How can a small protein hold on to a surface where oily side chains lie among exposed backbone groups and acidic residues? Covering the former releases water, but any polar group buried along the way needs a new partner. This was the problem posed by a patch of strands and loops on the bacterial ribosome maturation factor RimM. Nothing here was measured; structures and outcomes alike were predicted.

The target sequence was: MQPLETALRPLGRVIGTHGLRGDLKIKGHPGNQAALLAAPRIYLRQNDTGSDCLTVQRIVPGRGWLRVSLREIDRIERAEPLVGAEVLVDPASLQRDDGDLFWFELEGLDVIDTGRGPIGRLEEMFETGAHAVYVVRGRYGEVLIPAVPEFIGAVDLERGTLQVDVPEGLFPDNLGQ

The starting minibinder, 64 residues long, was: RMTAKEIIELFLSGAEFDEDEDSSDAQRFLKYMESFYEKYGSEFTEELLERFERARRRLERRRR

Computed backbone of the complex, before any changes:
Amino acid sequence: MQPLETALRPLGRVIGTHGLRGDLKIKGHPGNQAALLAAPRIYLRQNDTGSDCLTVQRIVPGRGWLRVSLREIDRIERAEPLVGAEVLVDPASLQRDDGDLFWFELEGLDVIDTGRGPIGRLEEMFETGAHAVYVVRGRYGEVLIPAVPEFIGAVDLERGTLQVDVPEGLFPDNLGQ
Amino acid sequence: RMTAKEIIELFLSGAEFDEDEDSSDAQRFLKYMESFYEKYGSEFTEELLERFERARRRLERRRR
């Protein structure tokens, strides 16, 4: 029996094709382009119809999207019907350094600060040129935390928590000392 | 633990980077910079303030 249906995560969508060999233009959902870059295999889903595992051969980043060559898709006639498909990955397949986590694994976690305890839920992220910024919303309003090792600590996926150590000056409005 | 100066420099490093990014990210970062300055304004040296204003203007151009 397969435990495998558990983990496929929708990380993006096919927004077009490129070239006669049928490369796909894939736009990642916010925060998830890095996970797509790390995926050796993807799955496509259209209207509840899924695909077999498709093998990523090459990814060329574009402006706001990825051009992806798939072994199983070698001509545009095979690629064009896939426009609009949802792109999913198996998190277990993602190529990463030990301890690295992707945005989809962090989104929604309860955030616990060393000094203040629970401060809210990790709801969004955005990139700057130098680092990502996590957006946590809760009892202190919106807290924007640079996603750097000095501030971001342990993740406990079983408890659904992210530990942080946020300097007091980063807390809005109420207060920080 | 980071000092106030180090925290300011971290934020400025993000704002000073080349802006190939989405304009909605620039808008959010601008709002955060303004709120940050409201809280840390007394910690800005003249040099850091010049960097802050330059970064603000750069991000404002991206927003348009």
């Amino acid at each position: 029996m397969q435990p495998l249906e558990t983990a496929l995560r929708p990380l993006g969508r096919v927004i077009g094709t490129h070239g006669l060999r049928g490369d796909l233009k894939i736009k990642g959902h916010p925060g998830n382009q890095a996970a797509l870059l790390a995926a050796p295999r993807i799955y496509l889903r259209q209207n509840d119809t899924g695909s077999d595992c498709l093998t990523v051969q090459r990814i060329v980043p574009g402006r706001g999207w990825l051009r992806v060559s798939l072994r199983e898709i070698d001509r545009i006639e095979r690629a064009e019907p896939l426009v609009g498909a949802e792109v999913l990955v198996d998190p277990a397949s993602l190529q990463r350094d030990d301890g690295d986590l992707f945005w989809f694994e962090l989104e929604g976690l309860d955030v616990i600060d060393t000094g203040r305890g629970p401060i809210g839920r990790l709801e969004e992220m955005f990139e700057t040129g130098a680092h990502a910024v996590y957006v946590v919303r809760g009892r202190y309003g919106e807290v924007l935390i640079p996603a750097v090792p000095e501030f971001i600590g342990a993740v406990d996926l079983e408890r659904g928590t992210l530990q942080v150590d946020v300097p007091e000056g980063l807390f809005p409005d109420n207060l920080g000392q | 633990r980071m000092t106030a100066k180090e925290i300011i420099e971290l934020f400025l490093s993000g704002a000073e980077f080349d802006e190939d990014e989405d304009s909605s990210d620039a808008q959010r970062f601008l709002k955060y910079m303004e709120s940050f300055y409201e809280k840390y304004g007394s910690e800005f040296t003249e040099e850091l303030l010049e960097r802050f204003e330059r970064a603000r203007r750069r991000l404002e151009r991206r927003r348009r």

In what follows, residues numbered above 100 are RimM's, and the rest are the binder's. At the outset, the binder's first helix lay against Pro146, Val148, Phe151 and Pro167, while its second ran past Phe126, Leu144 and Leu170. A script chose the edits, and each candidate was built on, and compared with, the best design so far.

The first candidate carried L10I+E21Q+S23K, and the prediction was that it would bind better. In the first helix, Ile10 kept leucine's contacts with Pro146, Val148 and Phe151, reached Glu150, and traded packing against His131 for a backbone hydrogen bond. In the loop, Gln21 bonded to the backbone of Glu127, where glutamate had found no steady partner. Position 23 remained out of regular contact. No edit could be credited alone, and all three were carried forward.

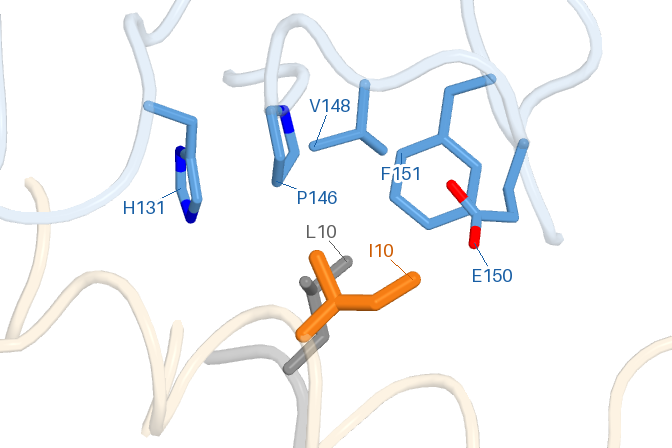
L10I, with the old side chain in gray, the new in orange, and RimM's His131, Pro146, Val148, Glu150 and Phe151 in blue. These views use one predicted model apiece and draw its polar contacts as dashes; the text follows the consensus of the predictions, so the two can differ.

For F11L, the model expected binding to rise. Phe11, in the first helix, had rested on Pro146 and Leu170, whereas leucine only grazed them, and some neighboring contacts disappeared too. The contacts therefore did not explain the gain, though a less bulky hydrophobe may have been easier to accommodate. Leu11 was kept.

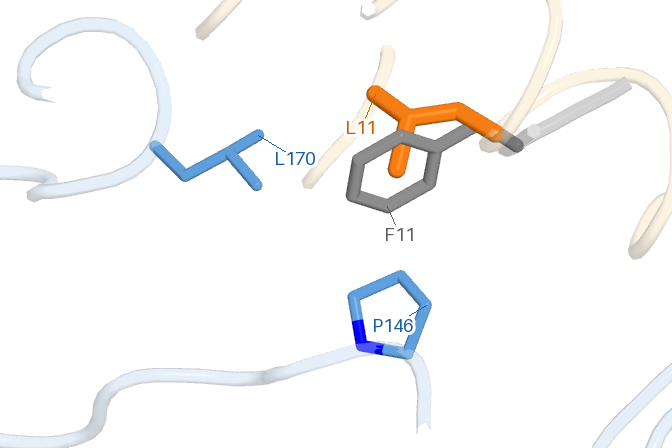
F11L beside RimM's Pro146 and Leu170.

With G14Q, the binder likely ranked below the best design so far. Gly14, in the first helix, had skimmed the target loop from Thr128 to His131. Glutamine hydrogen-bonded to Thr128 and pressed against His131 and Pro146, but Ile10 lost its bond to His131 and Phe17 left Phe126. The added side chain may have disturbed more than it contributed, and glycine stayed.

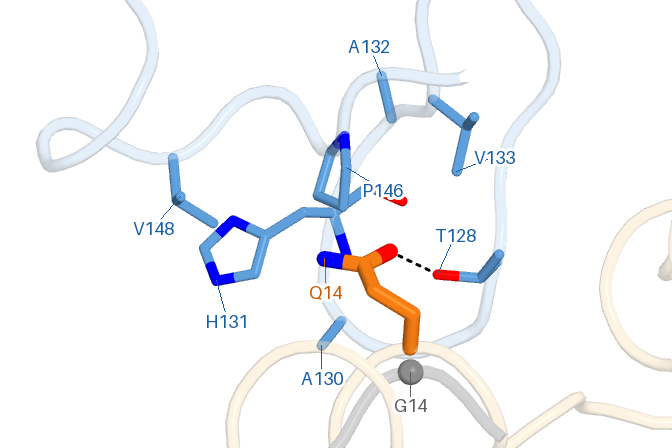
G14Q among RimM residues including Thr128, His131 and Pro146.

The modeled complex suggested that K39R left binding about the same. Lys39, on the second helix, had brushed Asn174 and Leu175. Arginine leaned on Asn174 and bonded to its backbone. Such a bond may do little more than replace one to water, and the edit was not adopted.

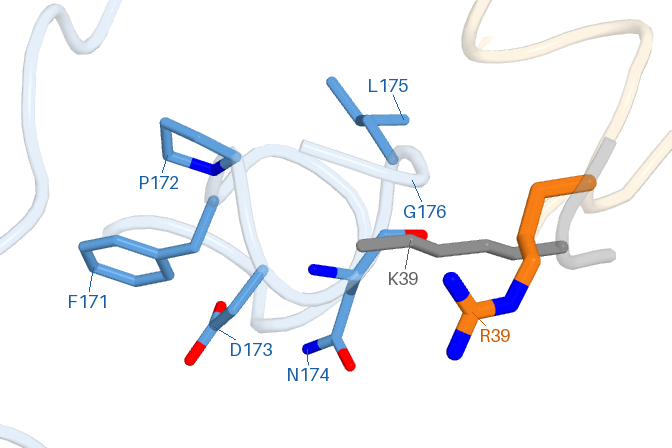
K39R along the RimM stretch from Phe171 to Gly176.

Once L11Q was made, the binder was predicted to bind far worse. Glutamine lay against Leu170, which leucine had touched only lightly, presumably placing a polar amide in oily surroundings. Ile7 lost Leu170, Phe17 lost Phe126, and the backbone bond between Glu16 and Gly129 broke. Gains elsewhere, including a salt bridge from Arg1 to Asp165, did not compensate, so leucine remained.

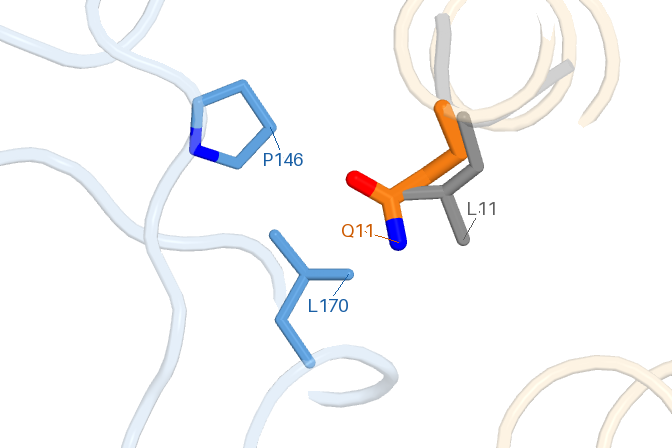
L11Q near Pro146 and Leu170 of RimM.

For L11F+G14A+F36W, binding was expected to fall. Phe11 settled on Leu170, Ala14 made only glancing contacts, and Trp36, on the second helix, covered Gly169 and Leu170 as phenylalanine had. Some contacts formed elsewhere, but Met2 left Phe151, Ile7 left Leu170, and Ile10 lost its bond to His131. Every edit added bulk, so crowding was plausible, though none could be singled out. The set was dropped.

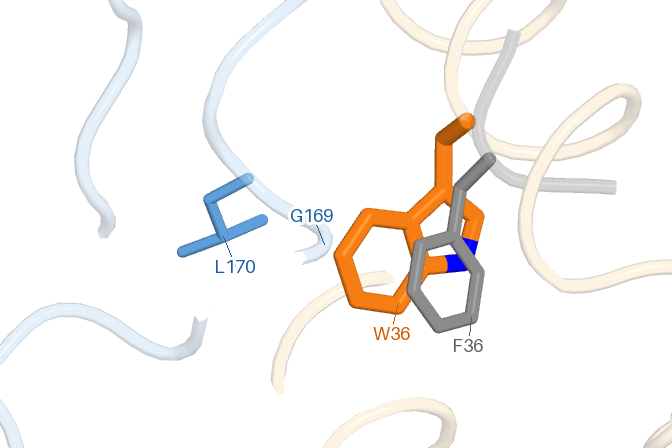
F36W opposite RimM's Gly169 and Leu170.

With D25N, the candidate was predicted to bind about as well as the best design so far. Aspartate and asparagine both lay against Phe126 from the second helix. They are close in shape, which suggested that the charge mattered little here. Asp25 was retained.

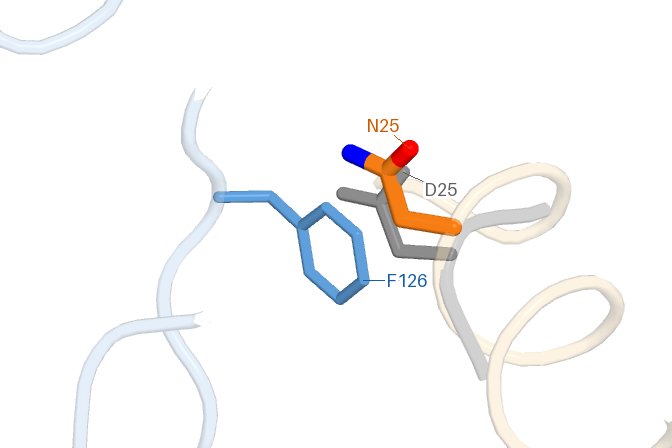
D25N next to RimM's Phe126.

The model suggested that I7V+L11A loosened binding greatly. Ile7 had rested on Pro167 and Leu170, with Leu11 at the edge of the same patch. After both were shortened, the binder could not be placed reliably, so there were no new contacts to interpret. The first helix may have lost too much hydrophobic surface, and both edits were discarded.

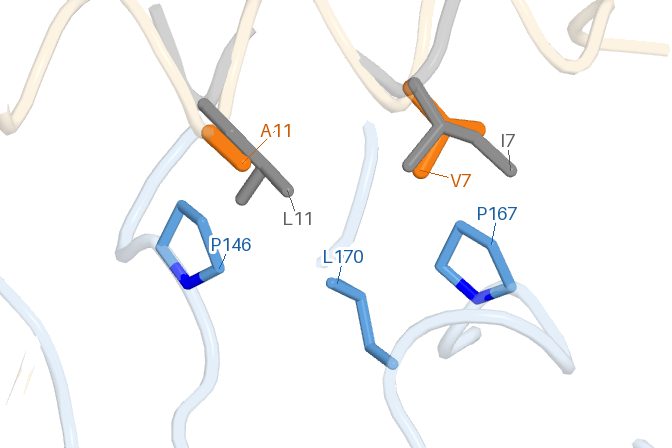
I7V+L11A with RimM's Pro146, Pro167 and Leu170.

When F29Y was made, the prediction was for better binding. On the second helix, Phe29 had sat against Phe126 and Val133. Tyrosine preserved that packing, extended it to Thr128, and formed a hydrogen bond with His131. It apparently suited a spot where an oily surface bordered a polar partner, offering a ring to one and a hydroxyl to the other. Tyr29 was carried forward.

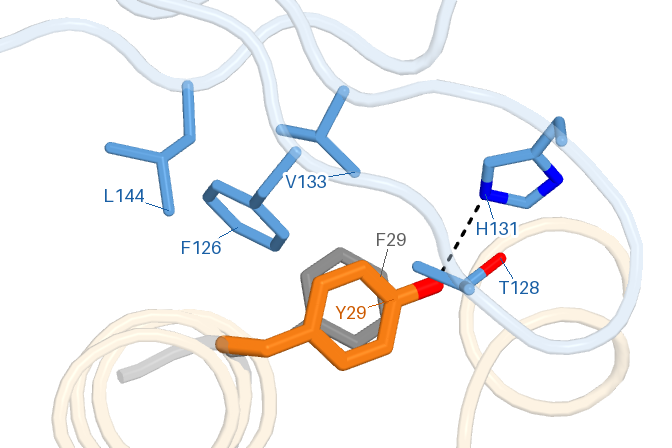
F29Y amid RimM's Phe126, Thr128, His131, Val133 and Leu144.

For F36E, the model expected binding to fall steeply. Phenylalanine had covered Gly169 and Leu170, while glutamate held only Leu170. Lys39 gained a bond to the Gly169 backbone, but in the binder's loop Glu16 and Phe17 lost Gly129 and Phe126, respectively. Drawing a carboxylate out of water onto a leucine was probably costly, and the edit was rejected.

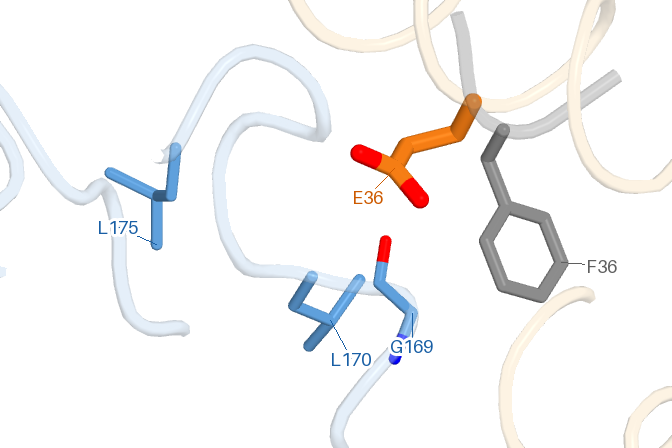
F36E facing RimM's Gly169, Leu170 and Leu175.

With S13A, the binder likely stood level with the best design so far. Ser13, in the first helix, had made passing contact with Gly129, Ala130 and His131, and alanine still grazed the first two. The hydroxyl seemed dispensable, but removing it brought no advantage, so serine stayed.

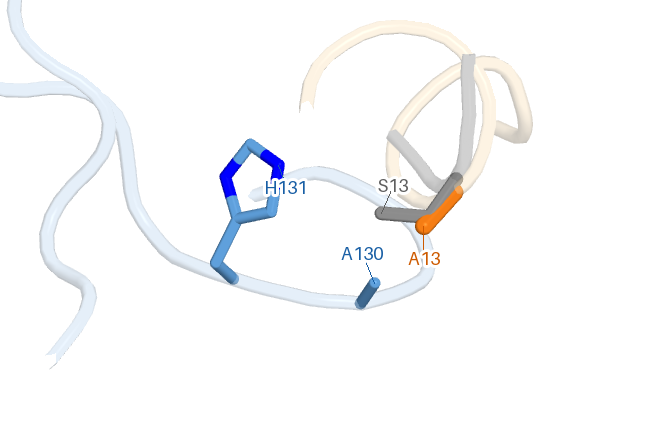
S13A beside RimM's Ala130 and His131.

The modeled complex suggested that I7T+S35A+K39R weakened binding. Thr7 kept Pro167 but no longer reached Leu170. On the second helix, position 35 still met Leu175 and position 39 still bonded to the Asn174 backbone. Gln21 gained contact with Thr128, while Glu16 lost its bond to Gly129. Since K39R alone had been neutral earlier, the smaller, more polar Thr7 was a reasonable but unproven suspect. None of these edits was kept.

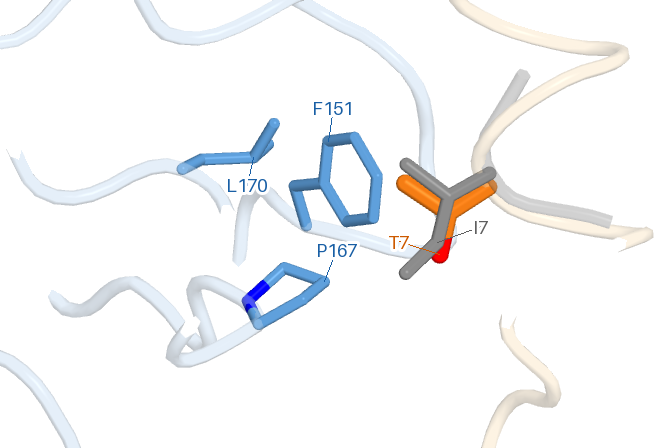
I7T near RimM's Phe151, Pro167 and Leu170.

Given L12I, the binder was predicted to bind about equally well. Neither side chain at this first-helix position made lasting contact with RimM, which probably explained the indifference. A bond appeared between Lys39 and the Phe171 backbone without evident benefit, and Leu12 remained.

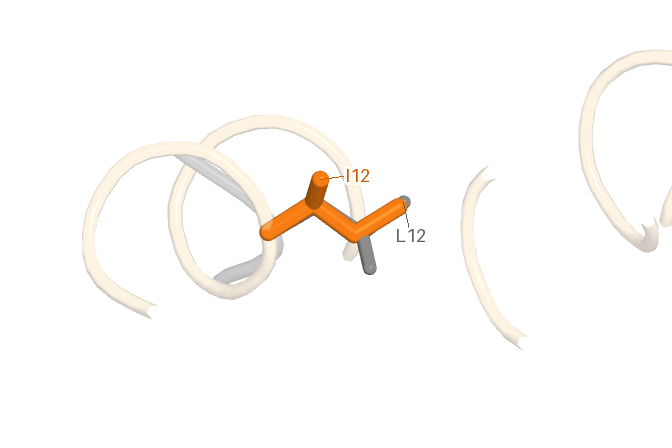
L12I, with no RimM residue near enough to be drawn.

For F17H+Y29K+K39S, the model expected a large drop in binding. The loop's Phe17 had lain on Phe126 and Thr128, but histidine met Gly129 instead. Lys29 kept Phe126 and bonded to the Glu127 backbone, giving up Thr128, His131 and Val133. Position 39 switched its bond from the backbone of Asn174 to that of Gly169. The whole binder shifted, and Glu16 and Gln21 lost their hydrogen bonds. Removing both rings around Phe126 may have unseated it, although the edits were not tested separately. The candidate was set aside.

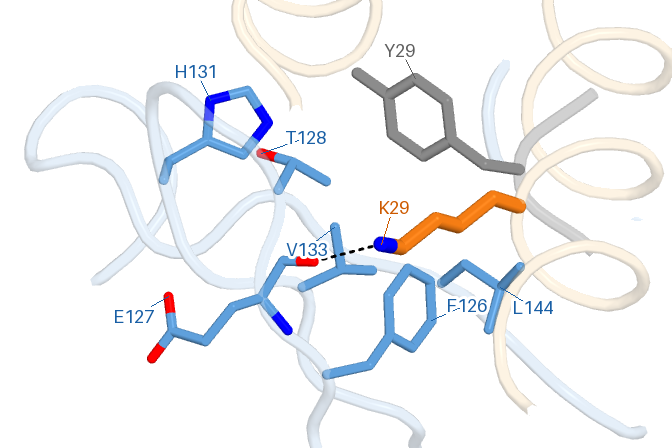
Y29K among RimM residues including Phe126, Glu127, His131 and Val133.

With Y32D+F36Y, the binder likely ranked above the best design so far. Tyr32, on the second helix, had bonded to the Leu144 backbone and touched Leu144, Leu170 and Leu175, whereas aspartate kept only the packing against Leu144. Tyr36 covered Gly169 and Leu170 as before. Meanwhile Leu11 took over from Ile7 on Leu170, and Lys39 bonded to the Gly169 backbone. The local contacts did not explain the gain, which may have reflected this resettling. Both edits were adopted.

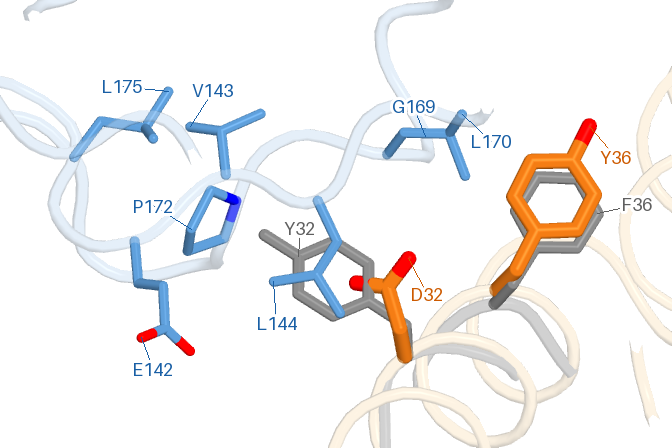
Y32D+F36Y with RimM residues including Leu144, Gly169, Leu170 and Leu175.

The modeled complex suggested that R1K+L11I+Y29F loosened binding sharply. At the binder's tip, Lys1 brushed Asp165, where arginine had lacked a steady partner, and Ile11 met Leu170 as leucine had. Phe29 lost Thr128 and the His131 hydrogen bond, while Arg28 left Phe126 and Lys39 lost its bond to Gly169. Undoing the earlier F29Y gain probably contributed, though isoleucine's different branching could also have mattered. The edits were not retained.

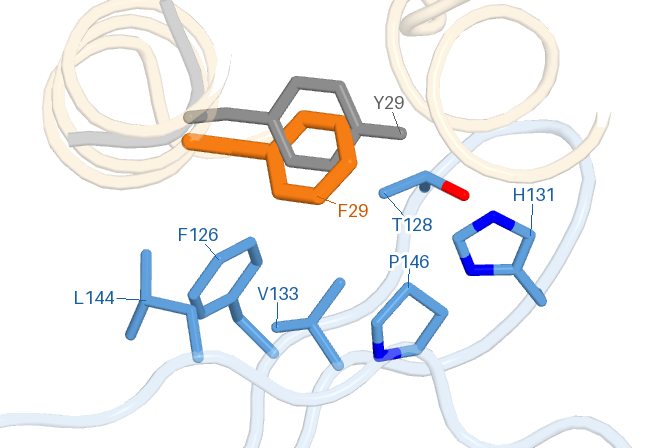
Y29F against RimM residues including Phe126, Thr128, His131 and Val133.

The best design overall thus carried L10I+F11L+E21Q+S23K+F29Y+Y32D+F36Y. It was predicted to bind far better than the start, through a confidently modeled interface.

Its sequence was: RMTAKEIIEILLSGAEFDEDQDKSDAQRYLKDMESYYEKYGSEFTEELLERFERARRRLERRRR

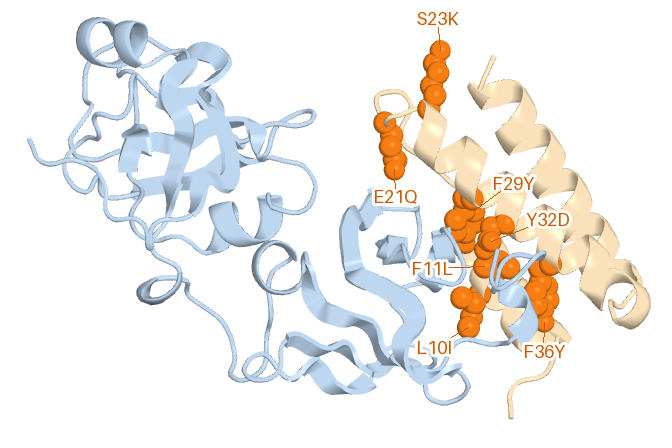
The final complex, with RimM in pale blue, the binder in pale orange, and side chains that differ from the start as orange spheres.

So what did this target ask of a binder? Along the first helix, the predictions favored substantial aliphatic side chains: Ile7 on Pro167, Ile10 on Pro146, Val148 and Phe151, and Leu11 by Leu170, with nearby Met2 also covering Phe151. Around Phe126 they favored aromatic rings at 17 and 29, especially a tyrosine at 29 able to bond with His131. Over Gly169 and Leu170 they favored phenylalanine or tyrosine at 36. Of the adopted edits, only F11L and F29Y showed their benefit in isolation.

Polar residues completed the favored interface. Glu16, Gln21 and Lys39 bonded to exposed target backbone, while Arg28 paired with Glu124 and Glu142, and Lys39 with Asp173. Position 32 did not need a ring, at least alongside Tyr36, and conservative edits at 12, 13, 25 and 39 made little difference.

The predictions argued against glutamine at 11, glutamate at 36, and replacing Gly14 with a long side chain. More tentatively, because those edits came in groups, they argued against shrinking Ile7 or removing the rings at 17 and 29. They tended to reward side chains matched in size and polarity to the surface beneath them, and an extra hydrogen bond alone was no guarantee of improvement.